The starting design was a 120-residue nanobody set against a bacteriophage CI repressor N-terminal domain-containing protein from an unclassified Sulfurovum. It lay across a target helix and the following loop, making contact mainly through CDR2 and CDR3. All the structures and outcomes here came from a prediction model, and real binding could differ.

Target sequence: MIEFDDTITRLKQVLAQKTQKEKILDKEVAASLQLSPQYFAVIKRRKKIPYEALAHFSKQHGINLNWLLLAQDPPYLT

Starting nanobody: QVQLQESGGGLVQPGGSLRLSCAASGSIKTLPNMGWYRQAPGKQREQVATIFVLGSTRYADSVKGRFTISRDNAKNTVYLQMNSLKPEDTAVYYCNAKQFLLGDGTADSWGQGTQVTVSS

In silico complex, binder last:
């Protein structure tokens, strides 16, 4: 099952590792997905998974999209 | 709720080594970022070492090259190998686990702390 909350917290793990930060703000998540903070707030409220934005993010960072969505290892494709 | 139990602290001479352990137990739905903080008397608690879920590590400048953090996921345990210890490393060392939340915060868990004393 694909869950919005789990997907976003896994995305935060990717961002935390790349930025060496222990806290990741929602506006930083939105920026990484190339979404406005306002639009990200809407999809967060509705639990609407931004599949296209996540696909672009995963391609840009070499992340396994299935790991991001479903926790299917491995997290990196290379 | 994640519970953390530290071990491995003690008294050691300058130049010596210690290995700290932190075992995590309880309800762990996602793997947290884990790390070590320390607090010396009269000072603020400071970050020492962090191991991120995806395997990257971060160290305070004062310990870089001397301390190594590692993780055993099968045991839900992180380790801090402390080499070339200095009197300045004397502190209570705390294990920390951070789980990301939606919004701007984390769910933090802390251990009770273990004393490390580096003294002649």

Numbering runs sequentially along each chain, without an antibody scheme. The nanobody's CDR2 covered the target's Gln13, Ala16 and Gln17, while its CDR3 reached Lys12, Leu25 and Asp26. Its framework residues Tyr37 and Thr50 hydrogen-bonded to target Glu22. Each mutant was compared with the incumbent, the best design up to that point.

The first mutant had alanine in place of Ser56, a CDR2 residue that lay against target Gln17, bonded to it through the backbone and also hydrogen-bonded to Gln20. Predicted binding was sharply reduced. The model found no dependable pose, and the contacts alone did not explain so large an effect.

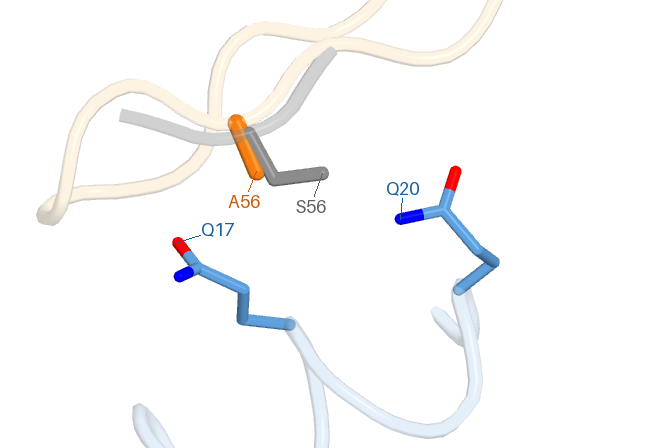
Alanine in place of Ser56 near target Gln17 and Gln20, with the old side chain gray, the new one orange and target residues blue. Throughout, dashed lines are the polar contacts of just the one model drawn; the text counts only contacts that most of the models share.

Next came methionine in place of Phe52, leucine in place of Phe100 and methionine in place of Leu101. Phe52 had covered target Ala16, Gln17 and Gln20; Phe100 had touched Thr9, Lys12, Gln13 and Ala16; and Leu101 had a backbone hydrogen bond to Lys12. This mutant ranked far lower. Its placement was uncertain, perhaps because two broad rings had been taken off the helix.

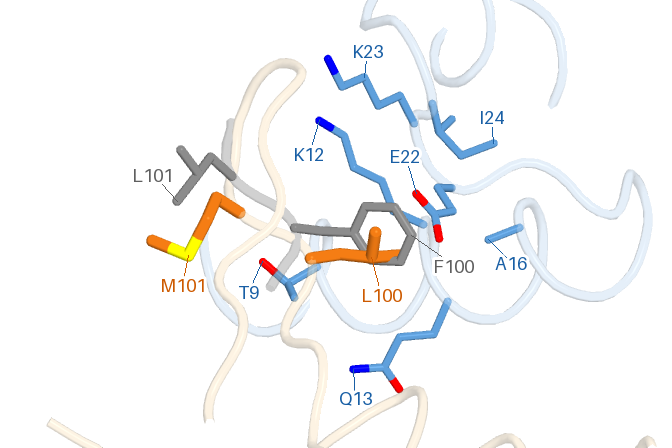
Leucine in place of Phe100 and methionine in place of Leu101, near target Lys12, Gln13 and Ala16.

Another mutant changed the same rings, with glutamine in place of Phe52 and methionine in place of Phe100. It also had tyrosine in place of Leu54, which had nestled against target Val14, Gln17, Pro75 and Tyr76. The combination was predicted to impair binding severely. No convincing pose emerged, and lost aromatic packing could not be separated from possible crowding at position 54.

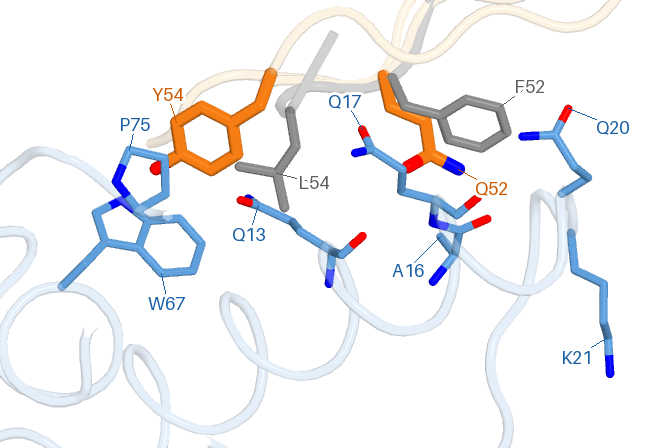
Tyrosine in place of Leu54 and glutamine in place of Phe52, near target Gln17, Gln20 and Pro75.

In CDR3, lysine went in place of Asp104, which had touched target Leu25 and hydrogen-bonded to the backbone of Asp26. Predicted binding was reduced. The pose became unreliable, plausibly because lysine cannot accept a hydrogen bond and brought positive charge to a lysine-rich surface.

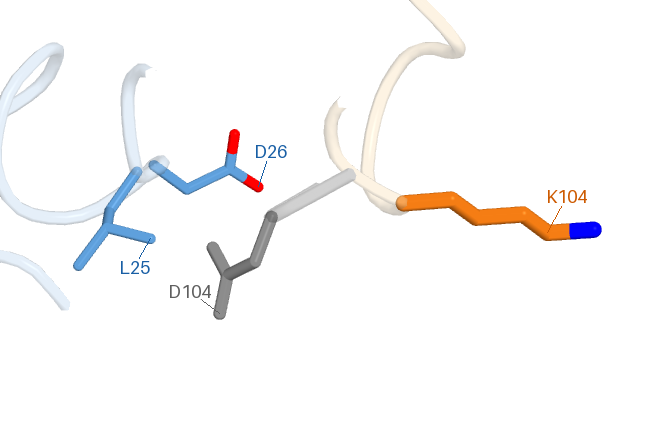
Lysine in place of Asp104, beside target Leu25 and Asp26.

Valine in place of Leu101 was then combined with serine in place of Gly103 and serine in place of Asp104. This stretch had made backbone hydrogen bonds with target Lys12 and Asp26. The mutant was far inferior by the score. It had no settled position, possibly because the loop's shape depended on glycine's flexibility.

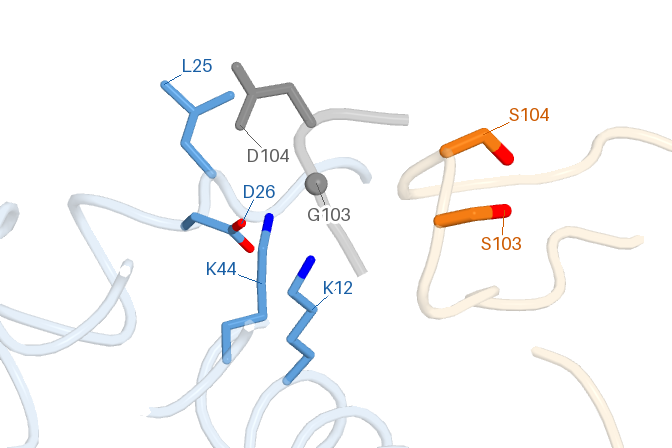
Serines in place of Gly103 and Asp104, near target Lys12, Leu25 and Asp26.

The next mutant carried tyrosine in place of Gly55, tryptophan in place of Leu102 and tyrosine in place of Thr106. Gly55's backbone had bonded to target Gln17, Leu102 had rested on Phe4, Asp5, Ile8 and Lys44, and Thr106 had grazed Glu22 and Lys23. These were predicted to diminish binding greatly. The model could not place the mutant reliably, and three large rings may have been too much bulk.

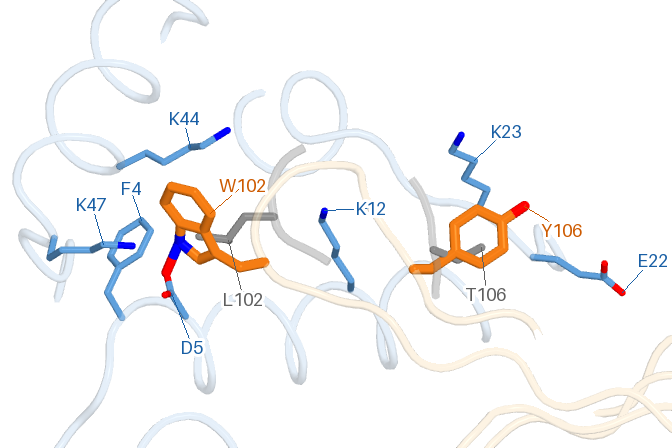
Tryptophan in place of Leu102 and tyrosine in place of Thr106, with target Phe4, Asp5, Glu22 and Lys23.

Leucine in place of Val53, histidine in place of Lys98 and isoleucine in place of Phe100 followed. The old residues had touched target Gln13, Glu22 and the helix around Lys12, respectively. The mutant ranked much lower. Its pose was doubtful; losing the ring or the positive charge beside Glu22 could have contributed.

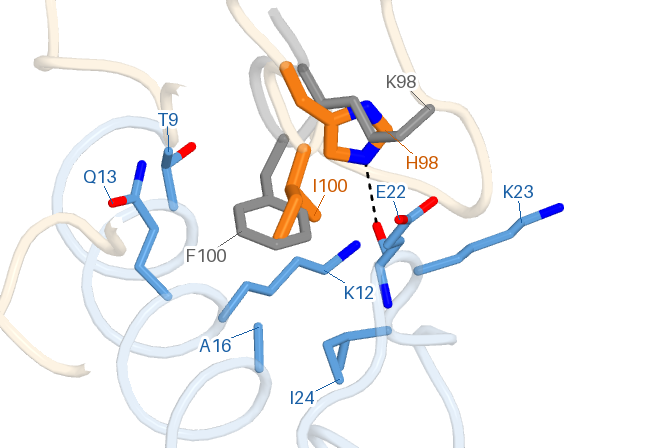
Isoleucine in place of Phe100 and histidine in place of Lys98, near target Lys12, Gln13 and Glu22.

Lysine in place of Ser56 revisited the contact with target Gln17 and Gln20. Predicted binding was essentially unchanged, and the starting design remained the incumbent. Lysine kept both Gln17 contacts without the Gln20 hydrogen bond, so losing that bond was unlikely to explain the alanine result by itself.

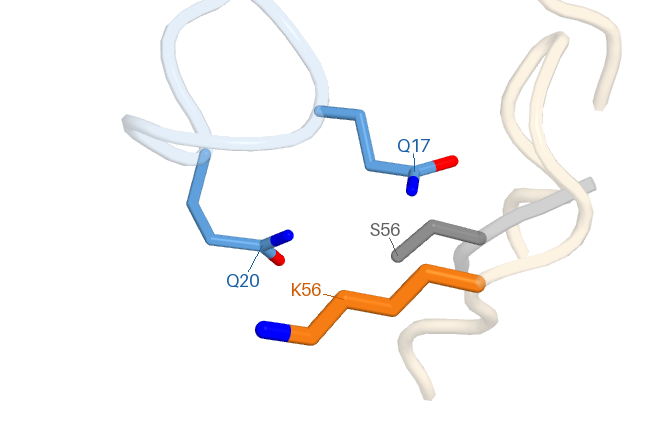
Lysine in place of Ser56, beside target Gln17 and Gln20.

Then came asparagine in place of Thr30, glutamine in place of Ser56 and valine in place of Thr106. Thr30, in CDR1, had lacked a steady partner, Ser56 had engaged target Gln17 and Gln20, and Thr106 had only brushed the target loop. Predicted binding was improved, making this the incumbent. Asn30 touched and hydrogen-bonded to target Arg10, Gln56 leaned on Gln17, and Val106 lay against Lys23. The added contacts at the edges may have helped, though none was tested alone.

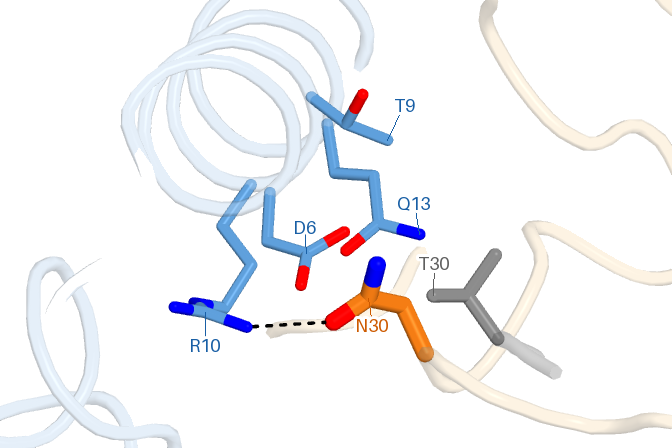
Asparagine in place of Thr30, near target Thr9 and Arg10.

On that background went isoleucine in place of Val53, phenylalanine in place of Leu54 and serine in place of Phe100. Val53 had been touching target Gln13 and Trp67; Leu54, Gln17, Pro75 and Tyr76; and Phe100, Lys12, Gln13, Ala16 and Glu22. Predicted binding was heavily reduced. No trustworthy pose remained, perhaps because CDR2 was overfilled while serine left a gap in CDR3.

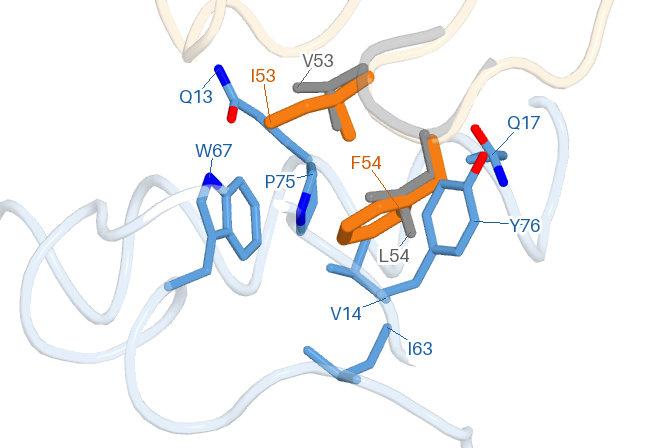
Phenylalanine in place of Leu54 and isoleucine in place of Val53, near target Val14, Trp67 and Pro75.

Methionine in place of Phe52, histidine in place of Phe100 and alanine in place of Gly103 altered both helix-covering rings and the backbone link to target Lys12 and Asp26. By the score, this was greatly inferior. The pose was again unresolved, so histidine's smaller, more polar ring could not be judged separately.

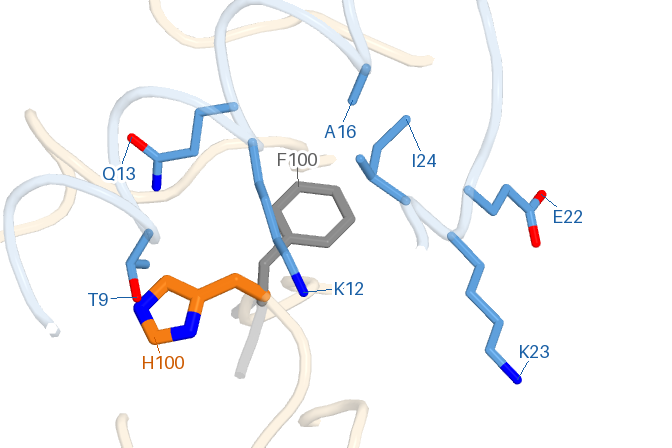
Histidine in place of Phe100, near target Lys12, Gln13 and Ala16.

A further mutant had glutamine in place of Leu31, threonine in place of Arg58 and threonine in place of Leu102. Leu31 had a backbone bond to target Gln13, Arg58 bonded to Gln20's backbone, and Leu102 covered the patch around Phe4 and Ile8. It ranked lower. Gln31 kept its bond, but Thr58 merely touched Gln20 and Thr102 skimmed the surface. The nanobody's Phe100 gained target Ile24, while Val53 lost Trp67 and Gly103 lost its bond to Asp26. The losses probably outweighed the gain.

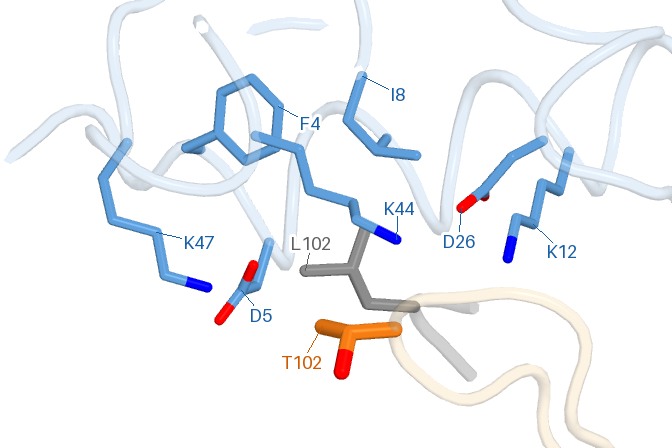
Threonine in place of Leu102, near target Phe4, Asp5 and Ile8.

Glycine in place of Asn30, valine in place of Gly55 and glycine in place of Leu102 changed the residues meeting target Arg10, Gln17 and the Phe4 patch. They were predicted to impair binding badly. The model offered no firm placement; two new glycines may have loosened the loops, or branched valine may have strained the CDR2 turn.

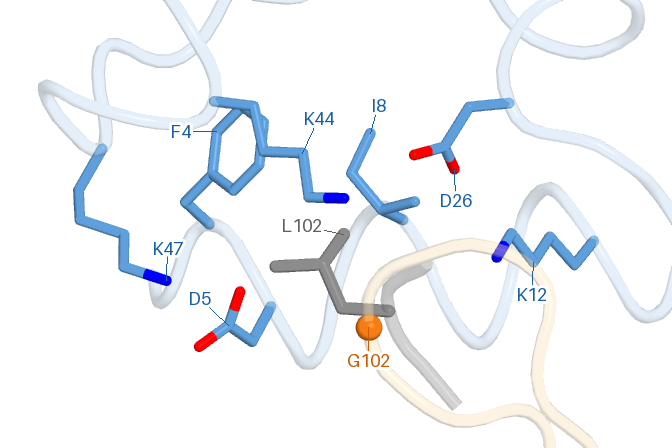
Glycine in place of Leu102, near target Phe4, Ile8 and Lys44.

Valine then went in place of Pro32, a CDR1 residue that had only grazed target Gln13. This single mutation was predicted to boost binding greatly and gave the new incumbent. Val32 lay against target Glu22, and the nanobody's Asn33 and Asn30 gained hydrogen bonds to Glu22 and Thr9, while its Leu54 reached Trp67. Lost were its Lys98 salt bridge to Glu22, Val53's contact with Trp67 and Phe100's with Ala16. Removing proline's backbone constraint probably let CDR1 settle differently and shifted the wider interface.

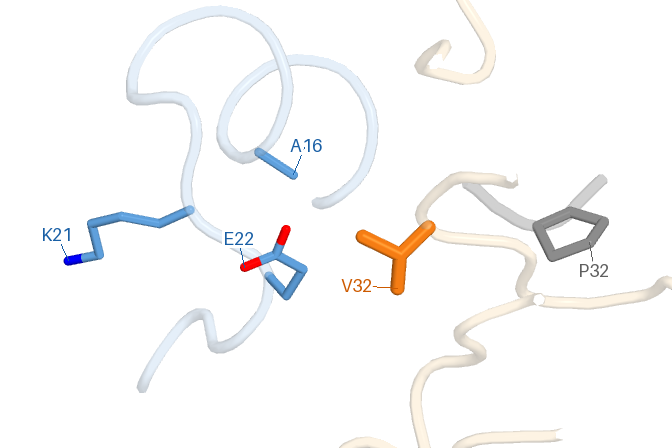
Valine in place of Pro32, near target Ala16 and Glu22, with the old binder laid onto the new pose.

Alanine was tried in place of Gln56, which touched target Gln17 and bonded to it through the backbone. The mutant ranked about level and was not kept. Both contacts survived, suggesting that the side chain mattered little here, although alanine had fared poorly in the starting design.

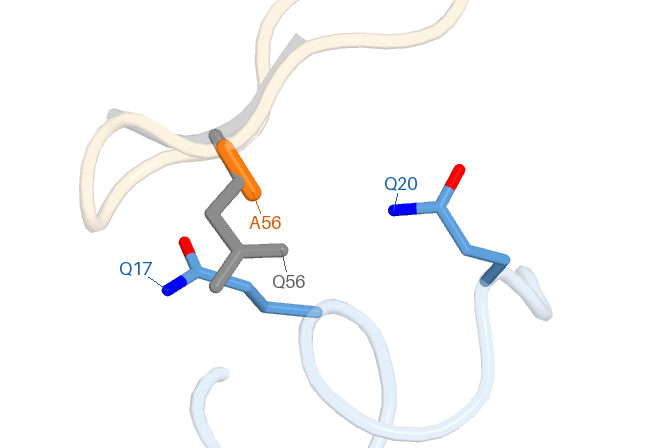
Alanine in place of Gln56, beside target Gln17 and Gln20.

Alanine in place of Gln56, against target Gln17, returned alongside leucine in place of Ile28 and proline in place of Leu102. Neither Ile28 nor, by then, Leu102 had a steady target contact. The mutant was superior by the score and became the incumbent. Ala56 held on to Gln17 and the other two gained no partner, so the contacts did not explain the improvement. An effect on loop shape was one possibility.

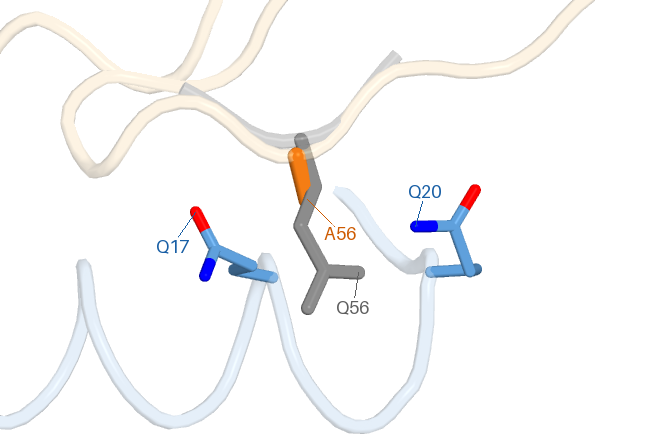
Alanine in place of Gln56, shown with target Gln17 and Gln20.

Serine in place of Gly55 changed another residue whose backbone bonded to target Gln17. Predicted binding was about the same, and the incumbent stayed. The bond persisted, suggesting that the turn had room for a small side chain.

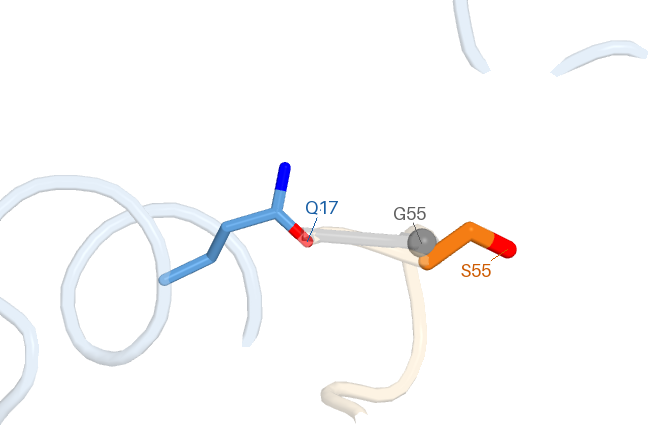
Serine in place of Gly55, beside target Gln17.

The best design overall carried Leu28, Asn30, Val32, Ala56, Pro102 and Val106. It ranked far higher than the start, with a confidently predicted interface.

Final nanobody: QVQLQESGGGLVQPGGSLRLSCAASGSLKNLVNMGWYRQAPGKQREQVATIFVLGATRYADSVKGRFTISRDNAKNTVYLQMNSLKPEDTAVYYCNAKQFLPGDGVADSWGQGTQVTVSS

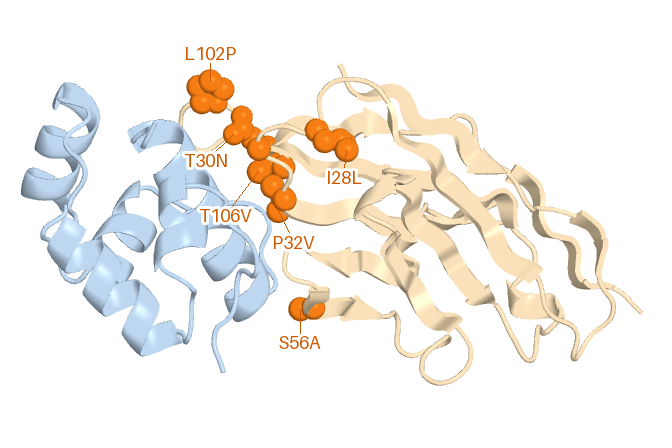
The final complex, with the target pale blue, the binder pale orange and side chains differing from the start as orange spheres.

Against this target, the predictions favor hydrophobic cover on the helix from Lys12 to Gln17. The nanobody's Phe52 and Phe100 supplied it, and its Leu54 sat among target Val14, Trp67, Pro75 and Tyr76. Every mutant replacing one of these ranked far lower, though always alongside other mutations. Target Gln17 was held by backbone bonds from binder positions 54 to 56, where glycine or serine suited 55 and the tolerance of 56 depended on the background.

The predictions also favor surrounding target Glu22 with binder valine at 32 for packing, asparagine at 33 for a hydrogen bond and arginine at 58 for a salt bridge. At the edges, binder Lys29 paired with target Asp6, Asn30 bonded to Thr9, and Asp104 and Val106 lay along Lys23. The clearest things to avoid are proline at binder position 32 and lysine at 104, with weaker evidence against adding bulky rings at 54, 55, 102 and 106.